A phenylalanine on one of the target's helices stands out at this site, beside a hydrophobic stretch bordered by serines and charged side chains. The target is the anti-sigma factor antagonist from Hydrogenophilales bacterium 28-61-23, possibly a single domain of it, and the binder is a 76-residue minibinder.

Target sequence: MQIKLEAAPNKAVLKLNGRFDFHSHRDFRTAYEDAMQETGVHEIVIDFQDVDYLDSSALGMLLLLREKSEAVGKTVSLTGLQGMVKQVLEIANFGKLFTVTG

Starting binder: SNLEEVFMKIFELLDEVLQNLGDKEVAEELLEEVFEILEDAEEEIEEMEGEEAEEYKDAVRMYKLFARYLVKLVNQ

Structure prediction before any mutation:
Amino acid sequence: MQIKLEAAPNKAVLKLNGRFDFHSHRDFRTAYEDAMQETGVHEIVIDFQDVDYLDSSALGMLLLLREKSEAVGKTVSLTGLQGMVKQVLEIANFGKLFTVTG
Amino acid sequence: SNLEEVFMKIFELLDEVLQNLGDKEVAEELLEEVFEILEDAEEEIEEMEGEEAEEYKDAVRMYKLFARYLVKLVNQ
């Protein structure tokens, strides 16, 4: 999986490309930890538009991101949900845990 | 490493829980196994130091959060 960080006013957008699975753990952690250290960033947005597959480890990674972000007073939003990704997140009822936009 | 195989096993079990959310007995048995494996992994990781140990601690925390969340979901 490749991750592109795009800056916007008050937020960091992590654009994910490819498969969000167990092998993505280190790269995903590095990307969001970089975003969390930005003083002007108050919201971390995970963009799934170009993600065609995710597994159960991806759900765990999102939960860990949420926990770490809350600890530093930042929020997490999910956007670009479509296809199988949207279905999996709906099955896991993640709409109750995250702000879903787009 | 041996811990990477342990984490692959945990992932497979949690993926199976997601496929069995409508079968409470099956899901609970799978989650029980996940928690046992996580406990063993935590004990092994406590003896480790450095950046690699921190990555494994994050992975354990990640799976614990997910497993605990799935317990809530199964018991709704």

That phenylalanine is the target's F22, and the binder meets it with helices 1 and 3. Nothing here is measured: structures and binding effects alike are computational predictions. Each round edits the working design, the best so far, and is compared with it. Edited residues are the binder's, and the partners they touch are the target's.

## Round 1: M62F

M62, on helix 3, rests against the target's G60, M61 and L64. With M62F, predicted binding is essentially unchanged, and methionine stays. The ring keeps those partners and also reaches F22, H25 and S57, so the contacts do not explain the lack of gain.

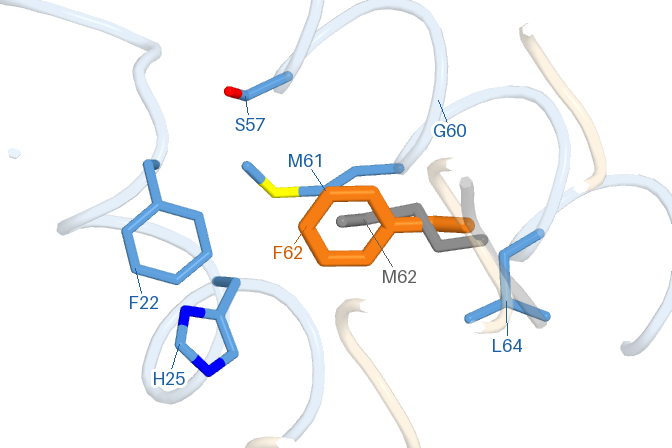
M62F near F22, H25 and L64, with the old side chain gray, the new one orange and target residues blue. Dashes in these pictures mark polar contacts in a single prediction; some don't hold up in repeat predictions, and the text doesn't count them.

## Round 2: E55W+D58E

On helix 3, E55 forms a salt bridge with the target's R26, while D58 pairs with R29 and K68 and touches L64. E55W+D58E is predicted to improve binding and becomes the working design. W55 trades its salt bridge for packing against H25 and R26; E58 keeps its charge pairs and adds a hydrogen bond to H25. The broad ring or the longer acid could be responsible, but their effects cannot be separated here.

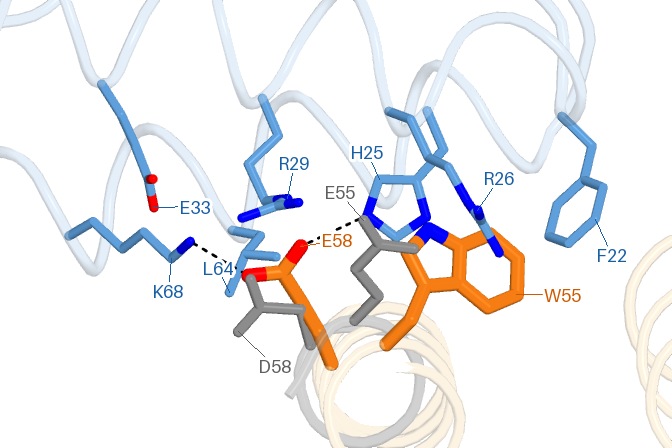
E55W+D58E beside the target's H25, R26, R29 and K68.

## Round 3: L14I+E58Y

L14, on helix 1, only grazes the target's S56, whereas E58 engages H25, R29, L64 and K68. By the model, L14I+E58Y is far less likely to bind. I14 remains peripheral. Y58 finds a hydrogen bond to Y32 but loses the one to H25, along with the salt bridges. Lost charge pairing is a plausible cause, although L14I may contribute.

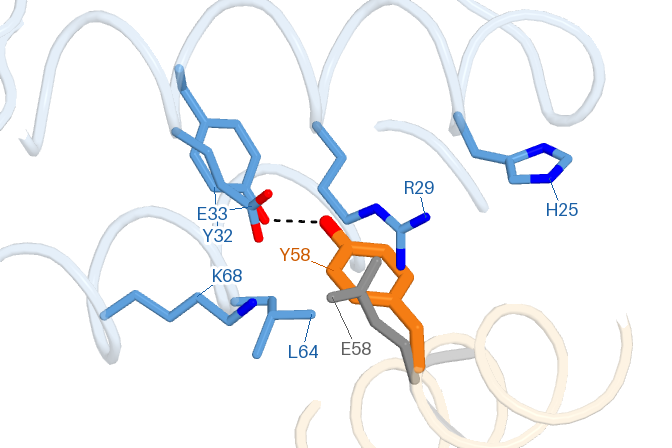
E58Y among the target's R29, Y32 and K68.

## Round 4: E58M

E58M alone replaces the acid between the target's R29 and K68 with a neutral chain of similar length. It is predicted to impair binding severely. Methionine still lies against R29 and L64, but the salt bridges and the H25 hydrogen bond are gone, suggesting that filling this space is not enough without the carboxylate.

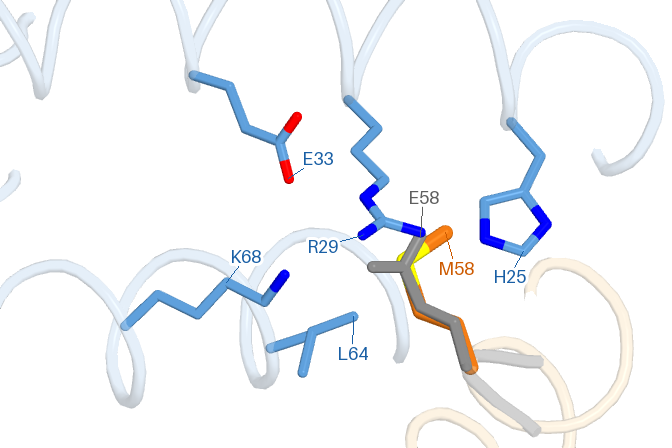
E58M with the target's H25, R29, L64 and K68.

## Round 5: L18I

L18, on helix 1, leans on the target's S56, and L18I moves its branch point toward the backbone. The model makes this variant less likely to bind. Isoleucine only brushes L59 and I91. Looser packing, or the lower helix propensity of a beta-branched residue, may account for the cost.

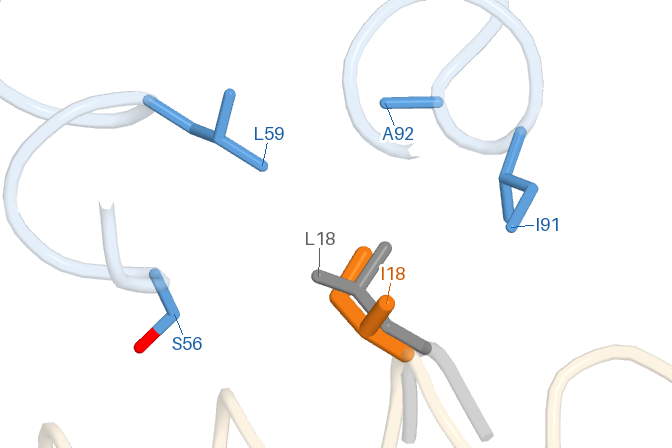
L18I near the target's S56, L59 and I91.

## Round 6: E58K

E58 pairs with the target's R29 and K68 but also sits near the acidic E33. Reversing its charge with E58K greatly impairs predicted binding. Lysine does form a salt bridge with E33, yet it now faces the positive R29 and K68. Those basic residues appear to set the local preference.

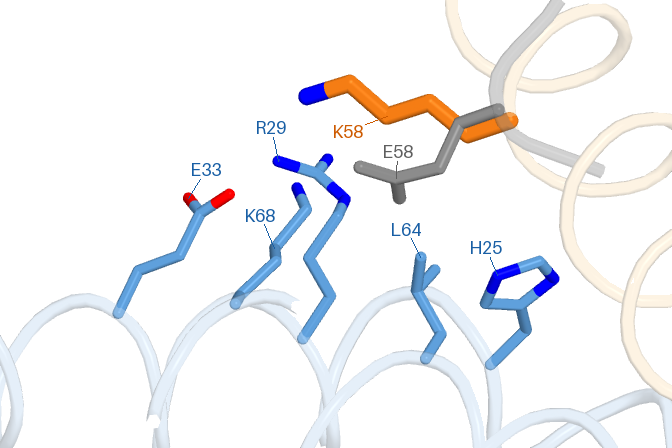
E58K amid the target's R29, E33 and K68.

## Round 7: F11W

F11, on helix 1, contacts the target's loop residue D55 and makes a backbone hydrogen bond to S56. F11W leaves the design about as likely to bind, by the model, and is not kept. The indole spreads onto S56 and S57, and the binder's D15 gains hydrogen bonds to S56. There seems to be room for the larger ring, though no clear benefit.

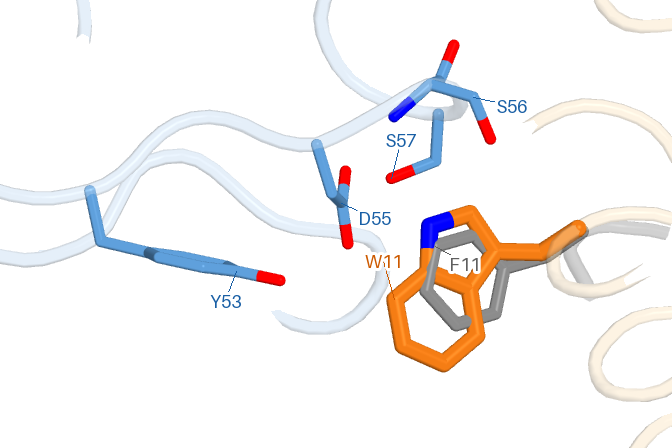
F11W alongside the target's D55, S56 and S57.

## Round 8: L14N+L73F

L14 skims the target's S56, and L73, near the end of helix 3, sits against A92. Together, L14N+L73F are predicted to impair binding sharply. N14 still hardly reaches S56, while F73 contacts N93 instead of A92. A polar residue at 14 might unsettle the binder's fold, or the ring might fit poorly; either edit could be at fault.

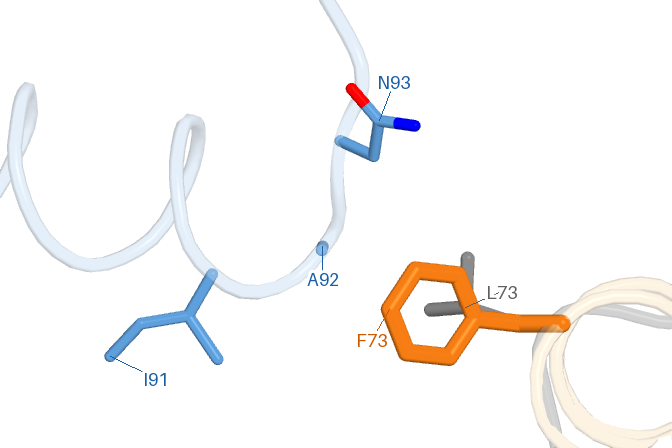
L73F next to the target's I91, A92 and N93.

## Round 9: L65H

L65, on helix 3, lies across the target's L64 and E67. With L65H, binding is less likely by the model. Histidine hydrogen bonds to E67 but gives up the leucine's packing, and a polar contact is probably poor compensation on this partly hydrophobic surface.

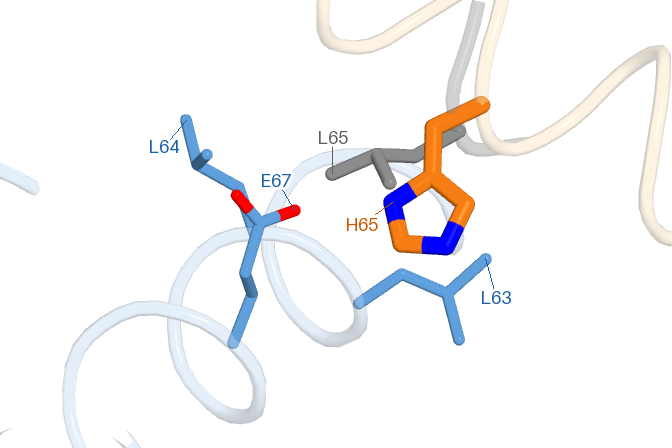
L65H facing the target's L63, L64 and E67.

## Round 10: L65A

L65A trims the same leucine, which covers the target's L64 and E67, to a methyl group. Predicted binding is heavily impaired, so L65 stays. Alanine makes only glancing contact with L63. Taken with the histidine result, this points to a need for nonpolar bulk.

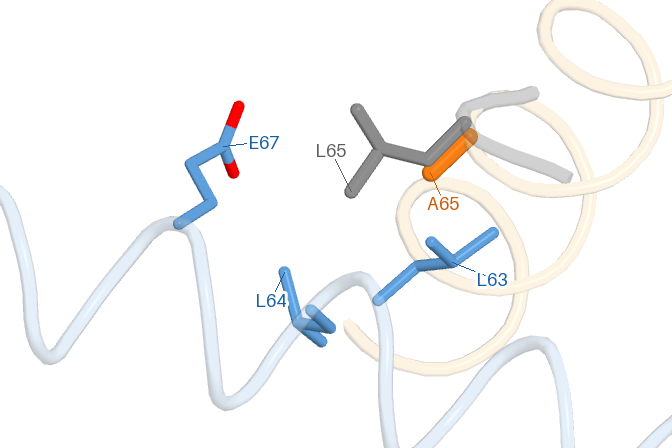
L65A opposite the target's L63, L64 and E67.

## Round 11: M62S

In the working design, M62 touches the target's H25, G60 and M61. M62S is predicted to improve binding and is carried forward. Serine sits against G60 and L64. Elsewhere, the binder's D15 gains hydrogen bonds to S56 and its F66 reaches F94, while some other contacts lapse. The gain may come from the interface resettling, since serine's own contacts do not readily explain it.

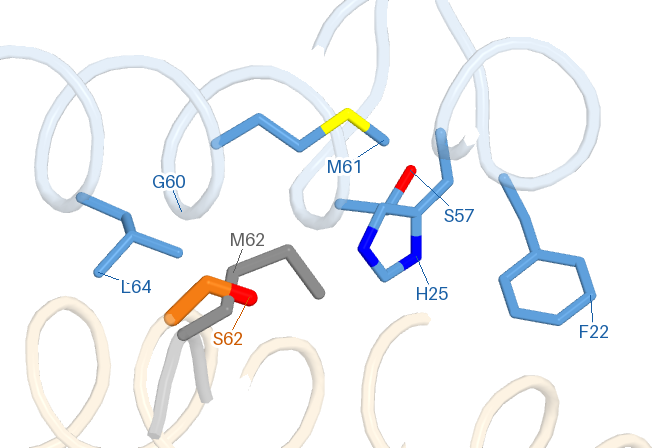
M62S near the target's H25, G60, M61 and L64.

## Round 12: S62F

S62F places an aromatic ring where serine meets the target's G60 and L64. By the model, the result is far more likely to bind, and it becomes the working design. F62 spans F22, H25, S57, G60, M61 and L64, while the binder's E58 and Y63 gain hydrogen bonds to H25 and S57, respectively.

Having no side chain, the target's G60 plausibly leaves a hollow for the ring to fill. Yet phenylalanine reaches the same partners in round 1 without benefit. The two phenylalanine designs differ only by E55W+D58E, so the ring's value seems to depend on those neighbours, perhaps through their shared contact with H25.

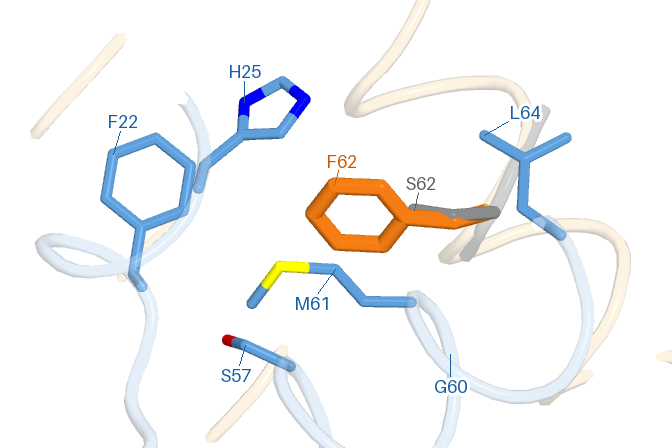
S62F surrounded by the target's F22, H25, S57, G60, M61 and L64.

## Round 13: D15N

D15, on helix 1, now hydrogen bonds to both the backbone and side chain of the target's S56. D15N, which keeps the shape but removes the charge, is predicted to impair binding greatly. Asparagine scarcely touches S56, and its hydrogen bonds there are absent. A carboxylate is probably the better acceptor for this serine at the start of a helix.

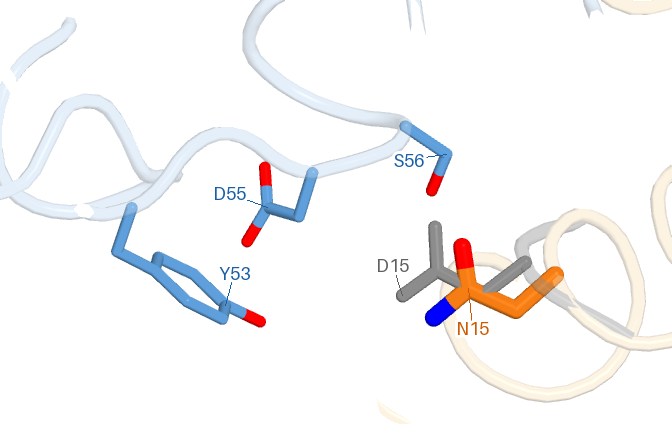
D15N beside the target's Y53, D55 and S56.

## Round 14: F62D

F62D puts a short acid in place of the ring that stretches from the target's F22 to L64. Binding becomes far less likely by the model. Aspartate retains only S57 and M61, and the binder's D15 loses part of its bonding to S56. Small size alone is an unlikely explanation, given how serine fares; burying a charge among nonpolar residues probably adds to the cost.

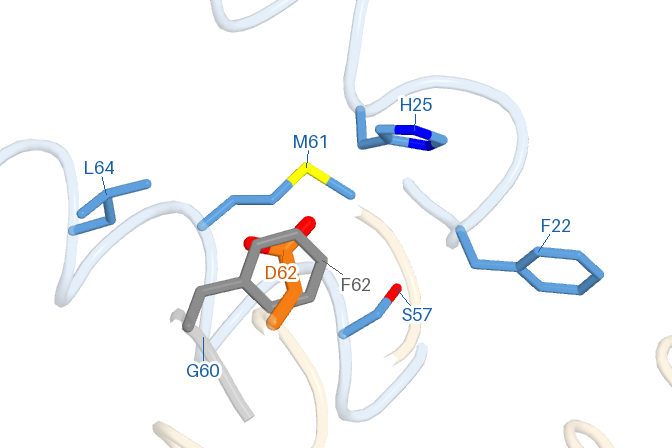
F62D with the target's F22, S57, M61 and L64.

## Round 15: E4D+L18N

On helix 1, E4 lightly brushes the target's F22, and L18 now rests on A92. E4D+L18N brings a large predicted impairment in binding. The model cannot place this variant reliably, so its contacts cannot be read. Losing the hydrophobic leucine would fit with round 5, but E4D may also matter.

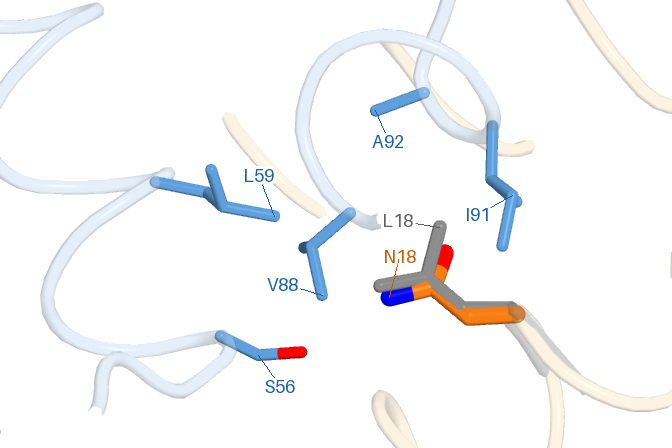
L18N, with the variant laid onto the earlier design's pose, near the target's L59, I91 and A92.

## Round 16: D15S

D15S swaps the carboxylate bonded to the target's S56 for a short hydroxyl side chain. The model finds this design much less likely to bind, and D15 stays. Serine makes only faint contact with S56. As with asparagine, polarity alone seems unable to replace the acid.

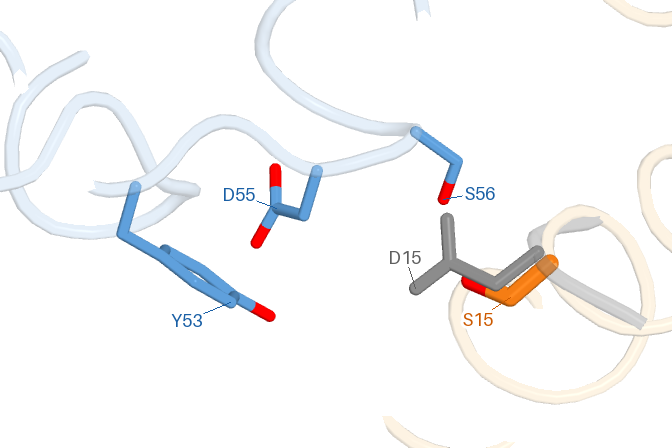
D15S close to the target's Y53, D55 and S56.

## The resulting design

The best design overall comes from round 12 and carries E55W+D58E+M62F relative to the start. By the model, it is far more likely to bind than the starting binder.

Final binder: SNLEEVFMKIFELLDEVLQNLGDKEVAEELLEEVFEILEDAEEEIEEMEGEEAEWYKEAVRFYKLFARYLVKLVNQ

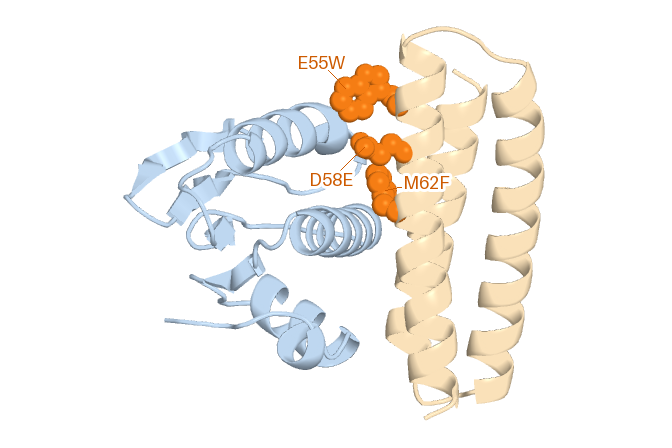
The final complex, with the target pale blue, the binder pale orange and the side chains changed by E55W+D58E+M62F as orange spheres.

## What this target wants

The predictions favor a hydrophobic centre flanked by acids. On the binder's helix 3, phenylalanine at 62 covers the target's G60 and reaches F22 and H25, paying off in the company of tryptophan at 55 and glutamate at 58. Position 58 needs negative charge for the target's R29 and K68, and 65 does best with leucine's nonpolar bulk. The binder's F66 and Y69 extend the interface toward the target's F94, though neither is tested by an edit.

On helix 1, the predictions favor aspartate at 15 for the target's S56 and leucine at 18, with either phenylalanine or tryptophan tolerated at 11. They argue against neutralizing 15 or 58, placing positive charge at 58, burying an acid at 62, or making 65 small or polar.